The target was a response regulatory domain-containing protein from Sulfobacillus thermosulfidooxidans, or possibly one domain of it. The site was a largely hydrophobic patch with a polar rim, formed by helices and neighbouring loops.

Target sequence: MAIPGLVLIAEPQLMLHDLWASQLNALGLAWELVDPVKTLTNSQISEAQWLLLDASFGLEQVPAWLRAYPSLHVIVMSWDKEIQDFLPSHDRLSFLNKSSLKNRAALTQIFSHTTTSSL

Starting minibinder, 73 residues: SYRREEIIALIEELKKRHPIDKDFLNYIKKEVKEIPLDEEGIKTLEKIYNLLLKVVNGEGTSKDVVEAFMLLD

In silico complex, binder last:
Amino acid sequence: MAIPGLVLIAEPQLMLHDLWASQLNALGLAWELVDPVKTLTNSQISEAQWLLLDASFGLEQVPAWLRAYPSLHVIVMSWDKEIQDFLPSHDRLSFLNKSSLKNRAALTQIFSHTTTSSL
Amino acid sequence: SYRREEIIALIEELKKRHPIDKDFLNYIKKEVKEIPLDEEGIKTLEKIYNLLLKVVNGEGTSKDVVEAFMLLD
Repeated sequence: MAIPGLVLIAEPQLMLHDLWASQLNALGLAWELVDPVKTLTNSQISEAQWLLLDASFGLEQVPAWLRAYPSLHVIVMSWDKEIQDFLPSHDRLSFLNKSSLKNRAALTQIFSHTTTSSL
Repeated sequence: SYRREEIIALIEELKKRHPIDKDFLNYIKKEVKEIPLDEEGIKTLEKIYNLLLKVVNGEGTSKDVVEAFMLLD
């Protein structure tokens, strides 16, 4: 039985890519680094459960992506905690402070909560 | 300590010369300002200083900046 949970990662900083890989590998999650506009606009994801979206990519398309991909969870991430205040309320939209990237327990919580809420 | 100010200066130099996310560097700067000046904090500041100095001097890489980030707690 495959664990559902392909994590698409939209991280603009190349120097953080190895750290993302290390943390997600330790959590047992499959992942892929992507350009979110190209990937989600072309409808090329069928197995992704999460999108980690750096806020620098802009948030204007997020509502459309949530509608187009009803099983997708979008996690907007930023170094700036105040970005959280501008996110609309949605069951499949959440915020991650990027300082959590060094904190495996915080990352575990994010992905465990989305898994346990599924019936 | 004097190291804290030196680290802040290195971060400002990195913001000028590197294609590193300025918000990432600002996060590191903010956390450095909050490191207590007890024995453990002073050791942490020394490690961060040496890592960032290597990068500014062209003797390090962006991985040294990530390592400095990992030392922050």

On the target, helices supplied L14, M15, L16, L19, S99 and K102, and loops supplied Q13 and W79. The starting binder met this surface with a loop (I20, D21), helix 2 (D23, F24, Y27) and helix 4 (S62, V66, F69, M70). All structures and binding outcomes here are a computer model's predictions, not measurements.

## Trial 1: Y2->N

The binder mutation Y2->N left predicted binding about the same, and the starting design was kept. Neither side chain made steady contact with the target from this loop near the N-terminus, which probably explains the indifference.

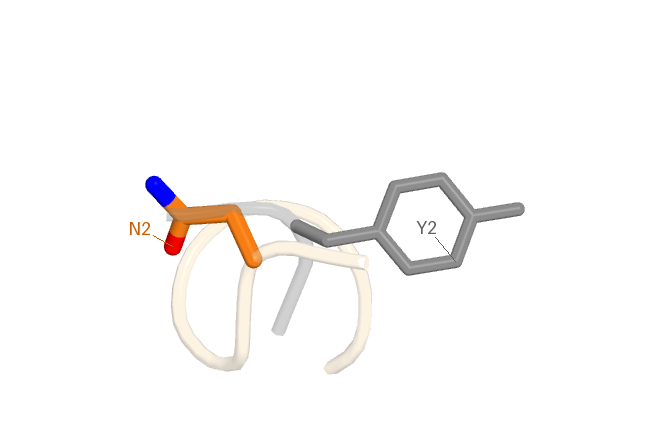
Y2->N, with the old side chain gray and the new one orange; target residues, blue in the close-ups, are too distant to appear here. The close-ups each come from a single predicted structure, whose polar contacts are dashed; only those that persist from model to model count as bonds in the text.

## Trial 2: L72->M

L72->M, in helix 4, was predicted to be harmless but brought no gain and was not kept. The leucine had only grazed target K102, whereas the methionine residue made a backbone hydrogen bond to it. That extra bond apparently counted for little.

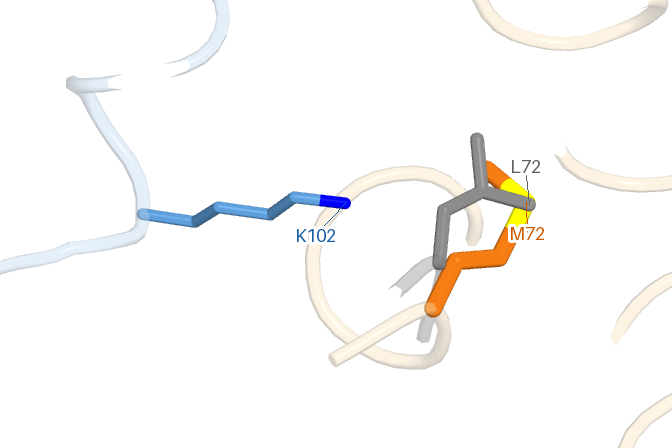
L72->M beside target K102.

## Trial 3: F69->V

With F69->V in helix 4, predicted binding was far weaker, and the mutation was dropped. The phenylalanine had lain against target L19, W79, S99, L101 and K102, while the valine variant could not be placed reliably on the target. A short, branched side chain probably could not span the surface that the ring had covered.

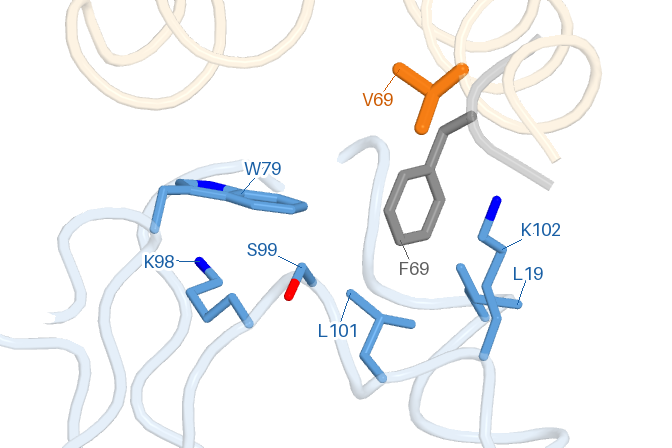
F69->V among target L19, W79, K98, S99, L101 and K102.

## Trial 4: F24->M

F24->M, in helix 2, ranked higher and gave the best design so far. Methionine kept the ring's contacts with target M15, L16 and W79, and the residue added a backbone hydrogen bond to Q13.

Nearby contacts shifted too. Binder H18 reached target M15, binder I20 moved from M15 to L14, and binder D21 traded a backbone hydrogen bond with Q13 for a bond to the backbone of L14. Binder D23 lost its packing against W79. The flexible methionine may have let the adjoining loop settle more favorably.

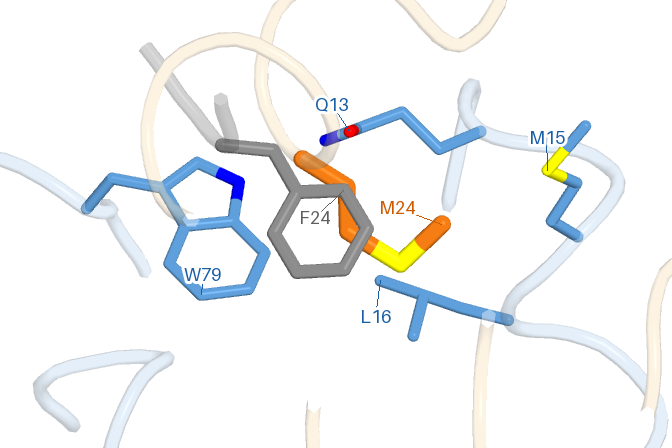
F24->M with target Q13, M15, L16 and W79.

## Trial 5: M70->E

M70->E, in helix 4, was predicted to be harmful and was discarded. Methionine had rested against target L19 and K102, and glutamate scarcely reached either. Binder Y27 gained contact with K102, but the newly formed contacts of binder H18, I20 and D21 were lost. Glutamate can pair with lysine, yet no salt bridge appeared, so the charge seems to have cost nonpolar packing for little return.

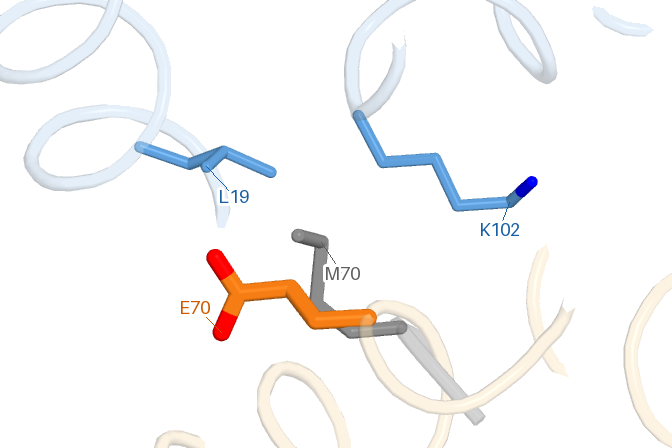
M70->E beside target L19 and K102.

## Trial 6: D21->S, M24->F and N50->K

Together, D21->S, M24->F and N50->K ranked lower, and none was carried forward. Binder D21 had touched target Q13, L14 and M15 and hydrogen-bonded to the backbone of the last two, whereas serine touched only Q13. Binder F24 still covered M15, L16 and W79 but lacked the backbone bond to Q13. Position 50, in helix 3, had no steady target contact either way. The lost hydrogen bonds are a plausible cause, although this trial did not separate the mutations.

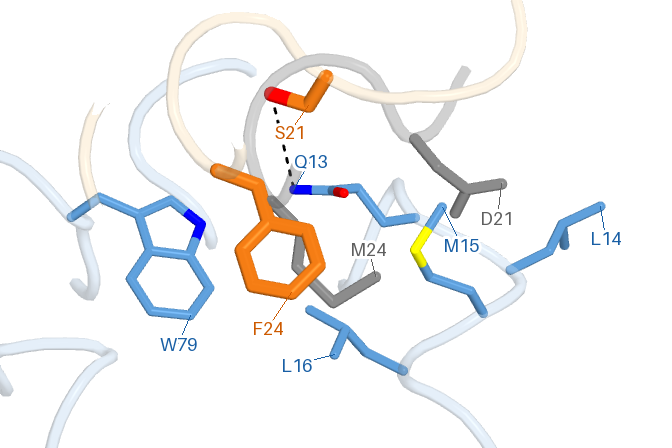
M24->F and D21->S with target Q13, L14, M15, L16 and W79.

## Trial 7: I20->V, F69->L and M70->Y

The variant carrying I20->V, F69->L and M70->Y was predicted to bind far more weakly and was set aside. Previously, binder I20 had touched target L14, F69 had covered L19, W79, S99 and K102, and M70 had met L19 and K102. No dependable arrangement of the new complex emerged. Trial 3 made the loss of the F69 ring a suspect, but either other mutation could have contributed.

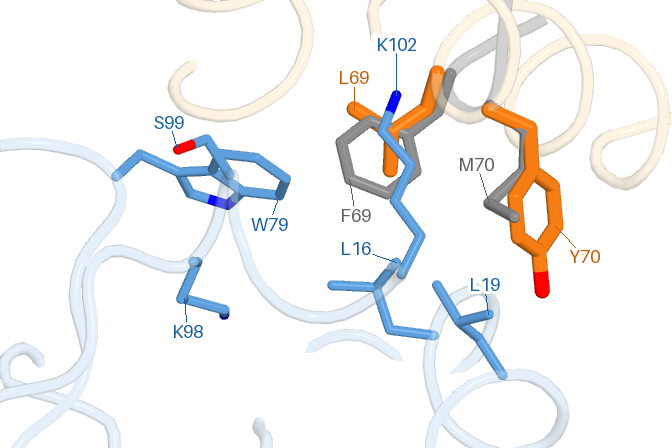
F69->L and M70->Y among target L16, L19, W79, K98, S99 and K102.

## Trial 8: M70->W

M70->W alone ranked far lower, so methionine stayed. Its contacts with target L19 and K102 gave way to a complex too uncertain to interpret. The rigid indole may have been too bulky. Taken with the glutamate result, this suggested that the position suited a slim, nonpolar side chain.

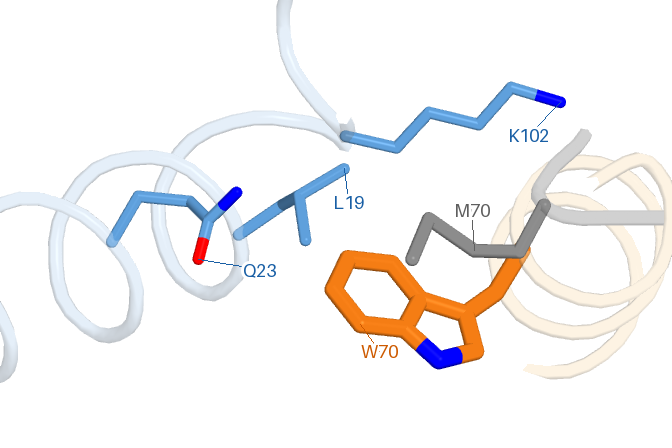
M70->W near target L19, Q23 and K102.

## Trial 9: I20->Y

I20->Y, in the binder loop, made predicted binding far stronger and joined M24 in the best design so far. Tyrosine lay against target L14, as isoleucine had, and the residue added a backbone hydrogen bond to Q13. Binder V66 also gained contact with target M15. The broad ring may have covered the leucine better and steadied the loop, though the contact changes were modest for so large a gain.

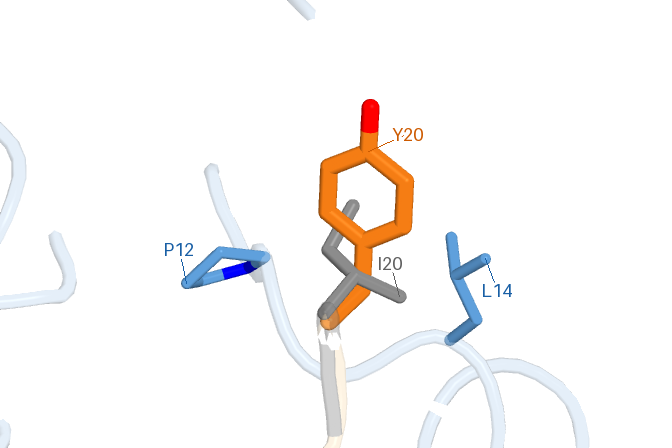
I20->Y beside target P12 and L14.

## Trial 10: D21->N

Predicted binding became far weaker with D21->N, which was not kept. The contacts do not readily explain this. Asparagine preserved the hydrogen bonds to the backbone of target L14 and M15 and lost only the packing against L14. Binder Y20 even gained contact with target V37, as did binder D23 and M24 with Q13. One possibility is that a negative charge mattered, since a carboxylate suits the exposed backbone amides at the start of a helix.

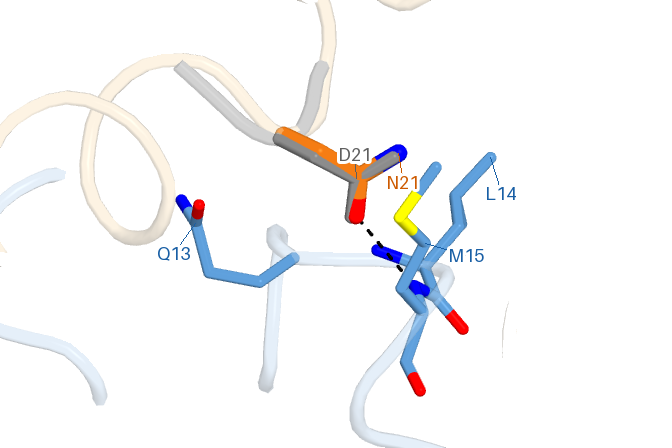
D21->N with target Q13, L14 and M15.

## Trial 11: D23->S, Y27->F and F69->H

The combination of D23->S, Y27->F and F69->H was predicted to be very harmful and was rejected. Binder D23 had only skimmed target Q13 and W79, while Y27 and F69 had both leaned on W79 and S99, with F69 also reaching L19 and K102. The variant had no trustworthy placement. A smaller, more polar ring at position 69 may have been responsible, in line with earlier replacements there, but its effect was not isolated.

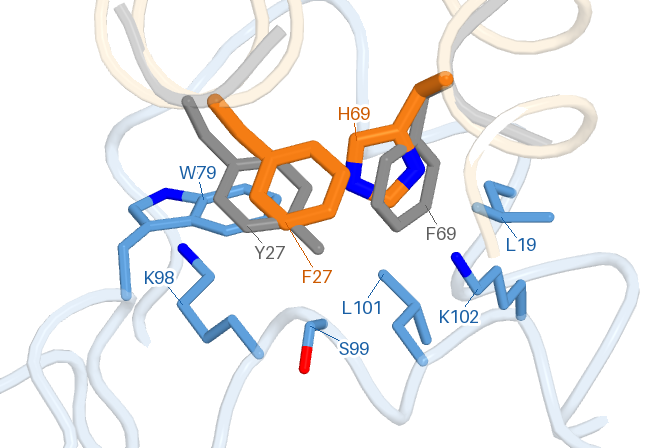
F69->H and Y27->F, laid onto the earlier design's pose, with target L19, W79, K98, S99, L101 and K102.

## Trial 12: D73->S

D73->S, at the binder's C-terminus, ranked level with the best design so far and was not adopted. Serine settled against target K102, which aspartate had only brushed. As at position 72, closer contact with this flexible lysine seemed to be worth little.

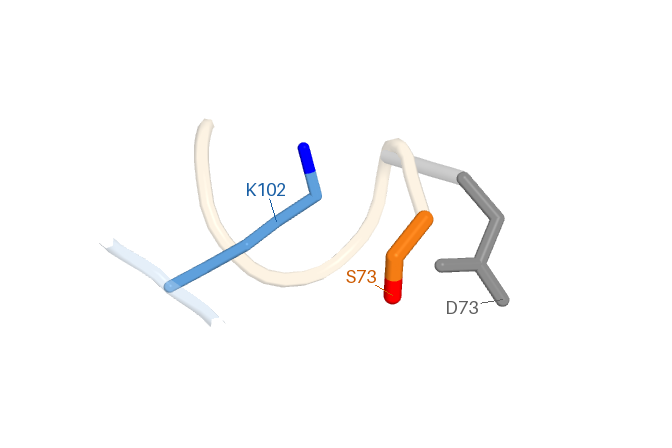
D73->S beside target K102.

## Trial 13: I7->V, M24->F and L53->K

With I7->V, M24->F and L53->K, the binder was predicted to bind more tightly, and all three entered the best design so far. Positions 7 and 53, in helices 1 and 3, had no steady target contact before or after. The restored F24 kept methionine's contacts with target M15, L16 and W79 and the backbone bond to Q13, and also packed against Q13. Binder D23 gained a backbone hydrogen bond to Q13, while binder V66 lost contact with M15.

Methionine had ranked above phenylalanine in trial 4, so the preference may have changed once Y20 was present. Alternatively, the other two mutations may have helped through the binder's fold. None of the three can be credited alone.

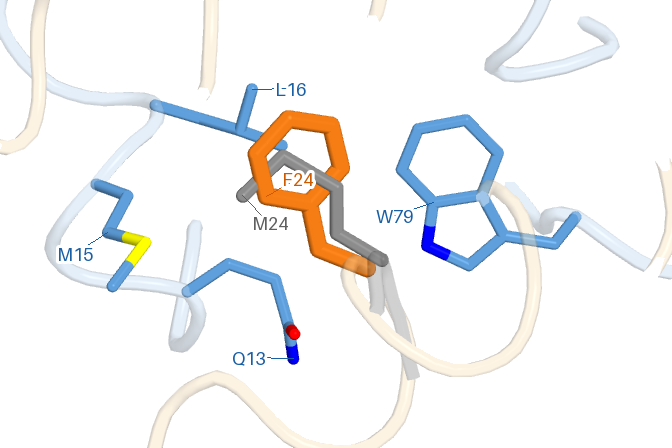
M24->F with target Q13, M15, L16 and W79.

## Trial 14: Y27->Q

Y27->Q, in helix 2, made no appreciable difference to predicted binding, and tyrosine stayed. Glutamine held the contact with target W79 but lost S99, while binder E31 formed a salt bridge with target K102. Either the changes offset each other or the ring had contributed little.

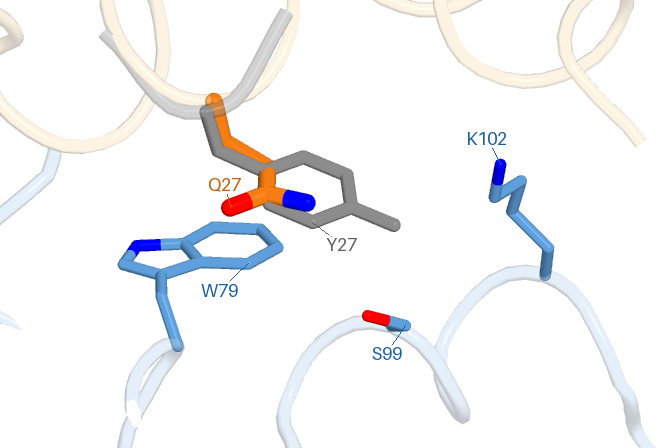
Y27->Q near target W79, S99 and K102.

## Trial 15: D21->A

D21->A ranked far lower and was discarded. Alanine touched only target M15, losing the packing against Q13 and L14 and both hydrogen bonds to the target backbone. Binder D23 also lost its bond to Q13. A methyl group cannot accept hydrogen bonds, and since asparagine had also fared badly, the position probably depended on aspartate's charge as well as its shape.

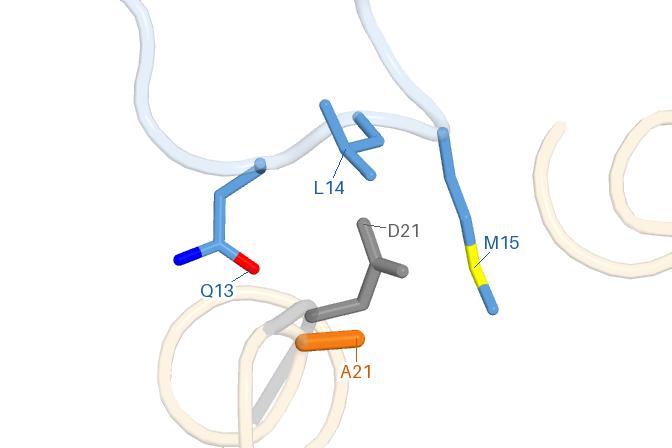
D21->A with target Q13, L14 and M15.

## Trial 16: L72->G

L72->G was predicted to be harmless, but it did not displace the best design so far. Both residues made only glancing contact with target K102. Binder E31 gained a salt bridge to K102, binder F69 exchanged target L19 for L101, and binder M70 picked up L19. Glycine often destabilizes helices, but may have been tolerated so near the chain's end.

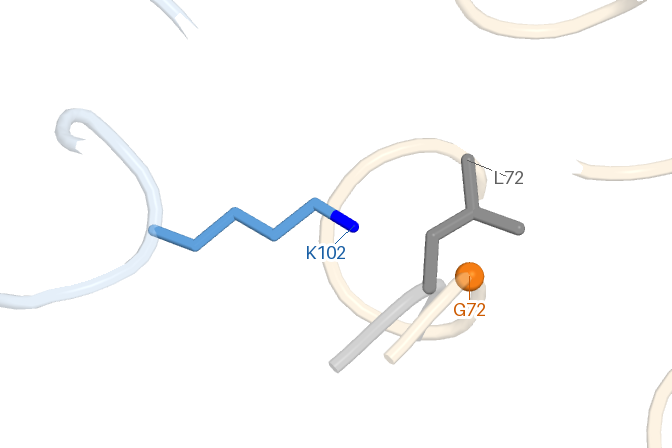
L72->G beside target K102.

## Trial 17: Y20->F

After Y20->F, predicted binding was essentially unchanged, and tyrosine was retained. Phenylalanine lay against target L14 in its place and made a backbone hydrogen bond to Q13, which Y20 no longer showed by this stage. The hydroxyl thus looked dispensable, pointing to the ring as the source of the gain in trial 9.

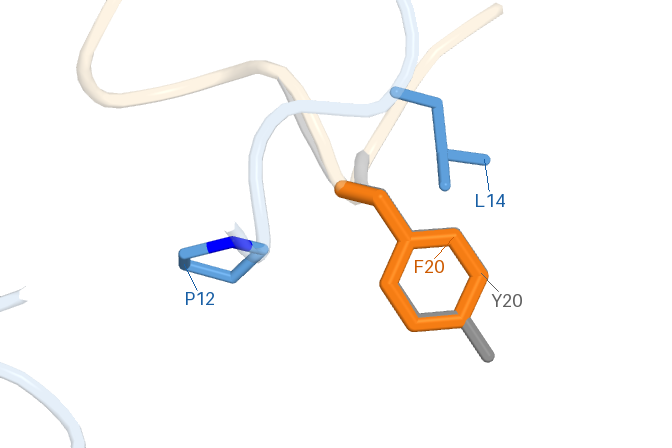
Y20->F beside target P12 and L14.

## Trial 18: V65->L

V65->L, in helix 4, weakened predicted binding and was not kept. Both side chains rested against target M15, and binder M70 gained contact with L19, so the contacts offer no clear explanation. The longer leucine may have crowded the space around M15.

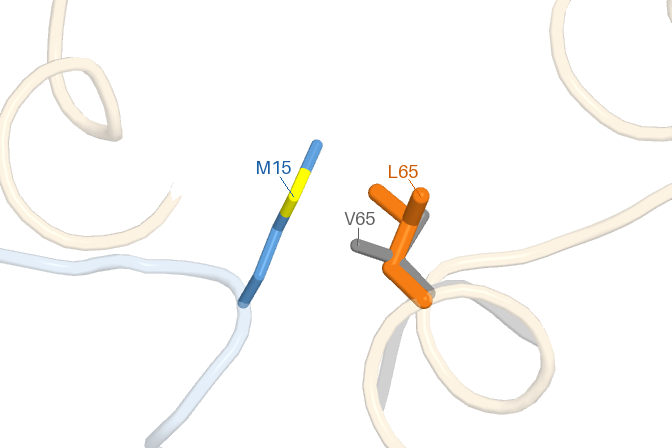
V65->L beside target M15.

## The final design

The best design overall came from trial 13 and ranked far higher than the start, with a confidently predicted interface. It carried I7->V, I20->Y and L53->K, position 24 having returned to phenylalanine.

Final sequence: SYRREEVIALIEELKKRHPYDKDFLNYIKKEVKEIPLDEEGIKTLEKIYNLLKKVVNGEGTSKDVVEAFMLLD

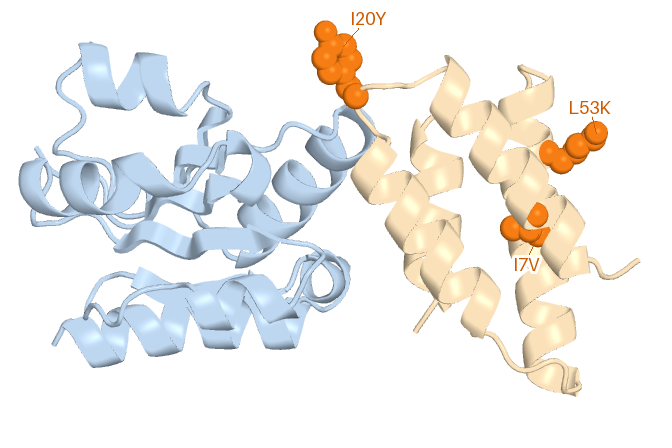
The whole final complex, with the target pale blue, the binder pale orange and the side chains that differ from the start as orange spheres.

## What this target wants from a binder

At one end of the site, the predictions favored an aspartate at binder position 21, hydrogen-bonded to the backbone of target L14 and M15, and an aromatic ring at position 20 against L14, with tyrosine and phenylalanine about equal. At the other end, they favored phenylalanine at position 69, spanning target L19, W79, S99 and K102. Between them, position 24 suited a sizeable hydrophobic side chain over target M15, L16 and W79, with methionine and phenylalanine each serving in a different setting. Methionine was preferred at binder position 70 and valine at 65.

Binder positions 2, 27, 72 and 73 tolerated the single mutations tried, and extra contact with target K102 brought no evident benefit. The changes to avoid, according to the predictions, were a neutral residue at 21, even asparagine, a smaller side chain at 69, an acidic or bulky aromatic one at 70, and a longer one at 65.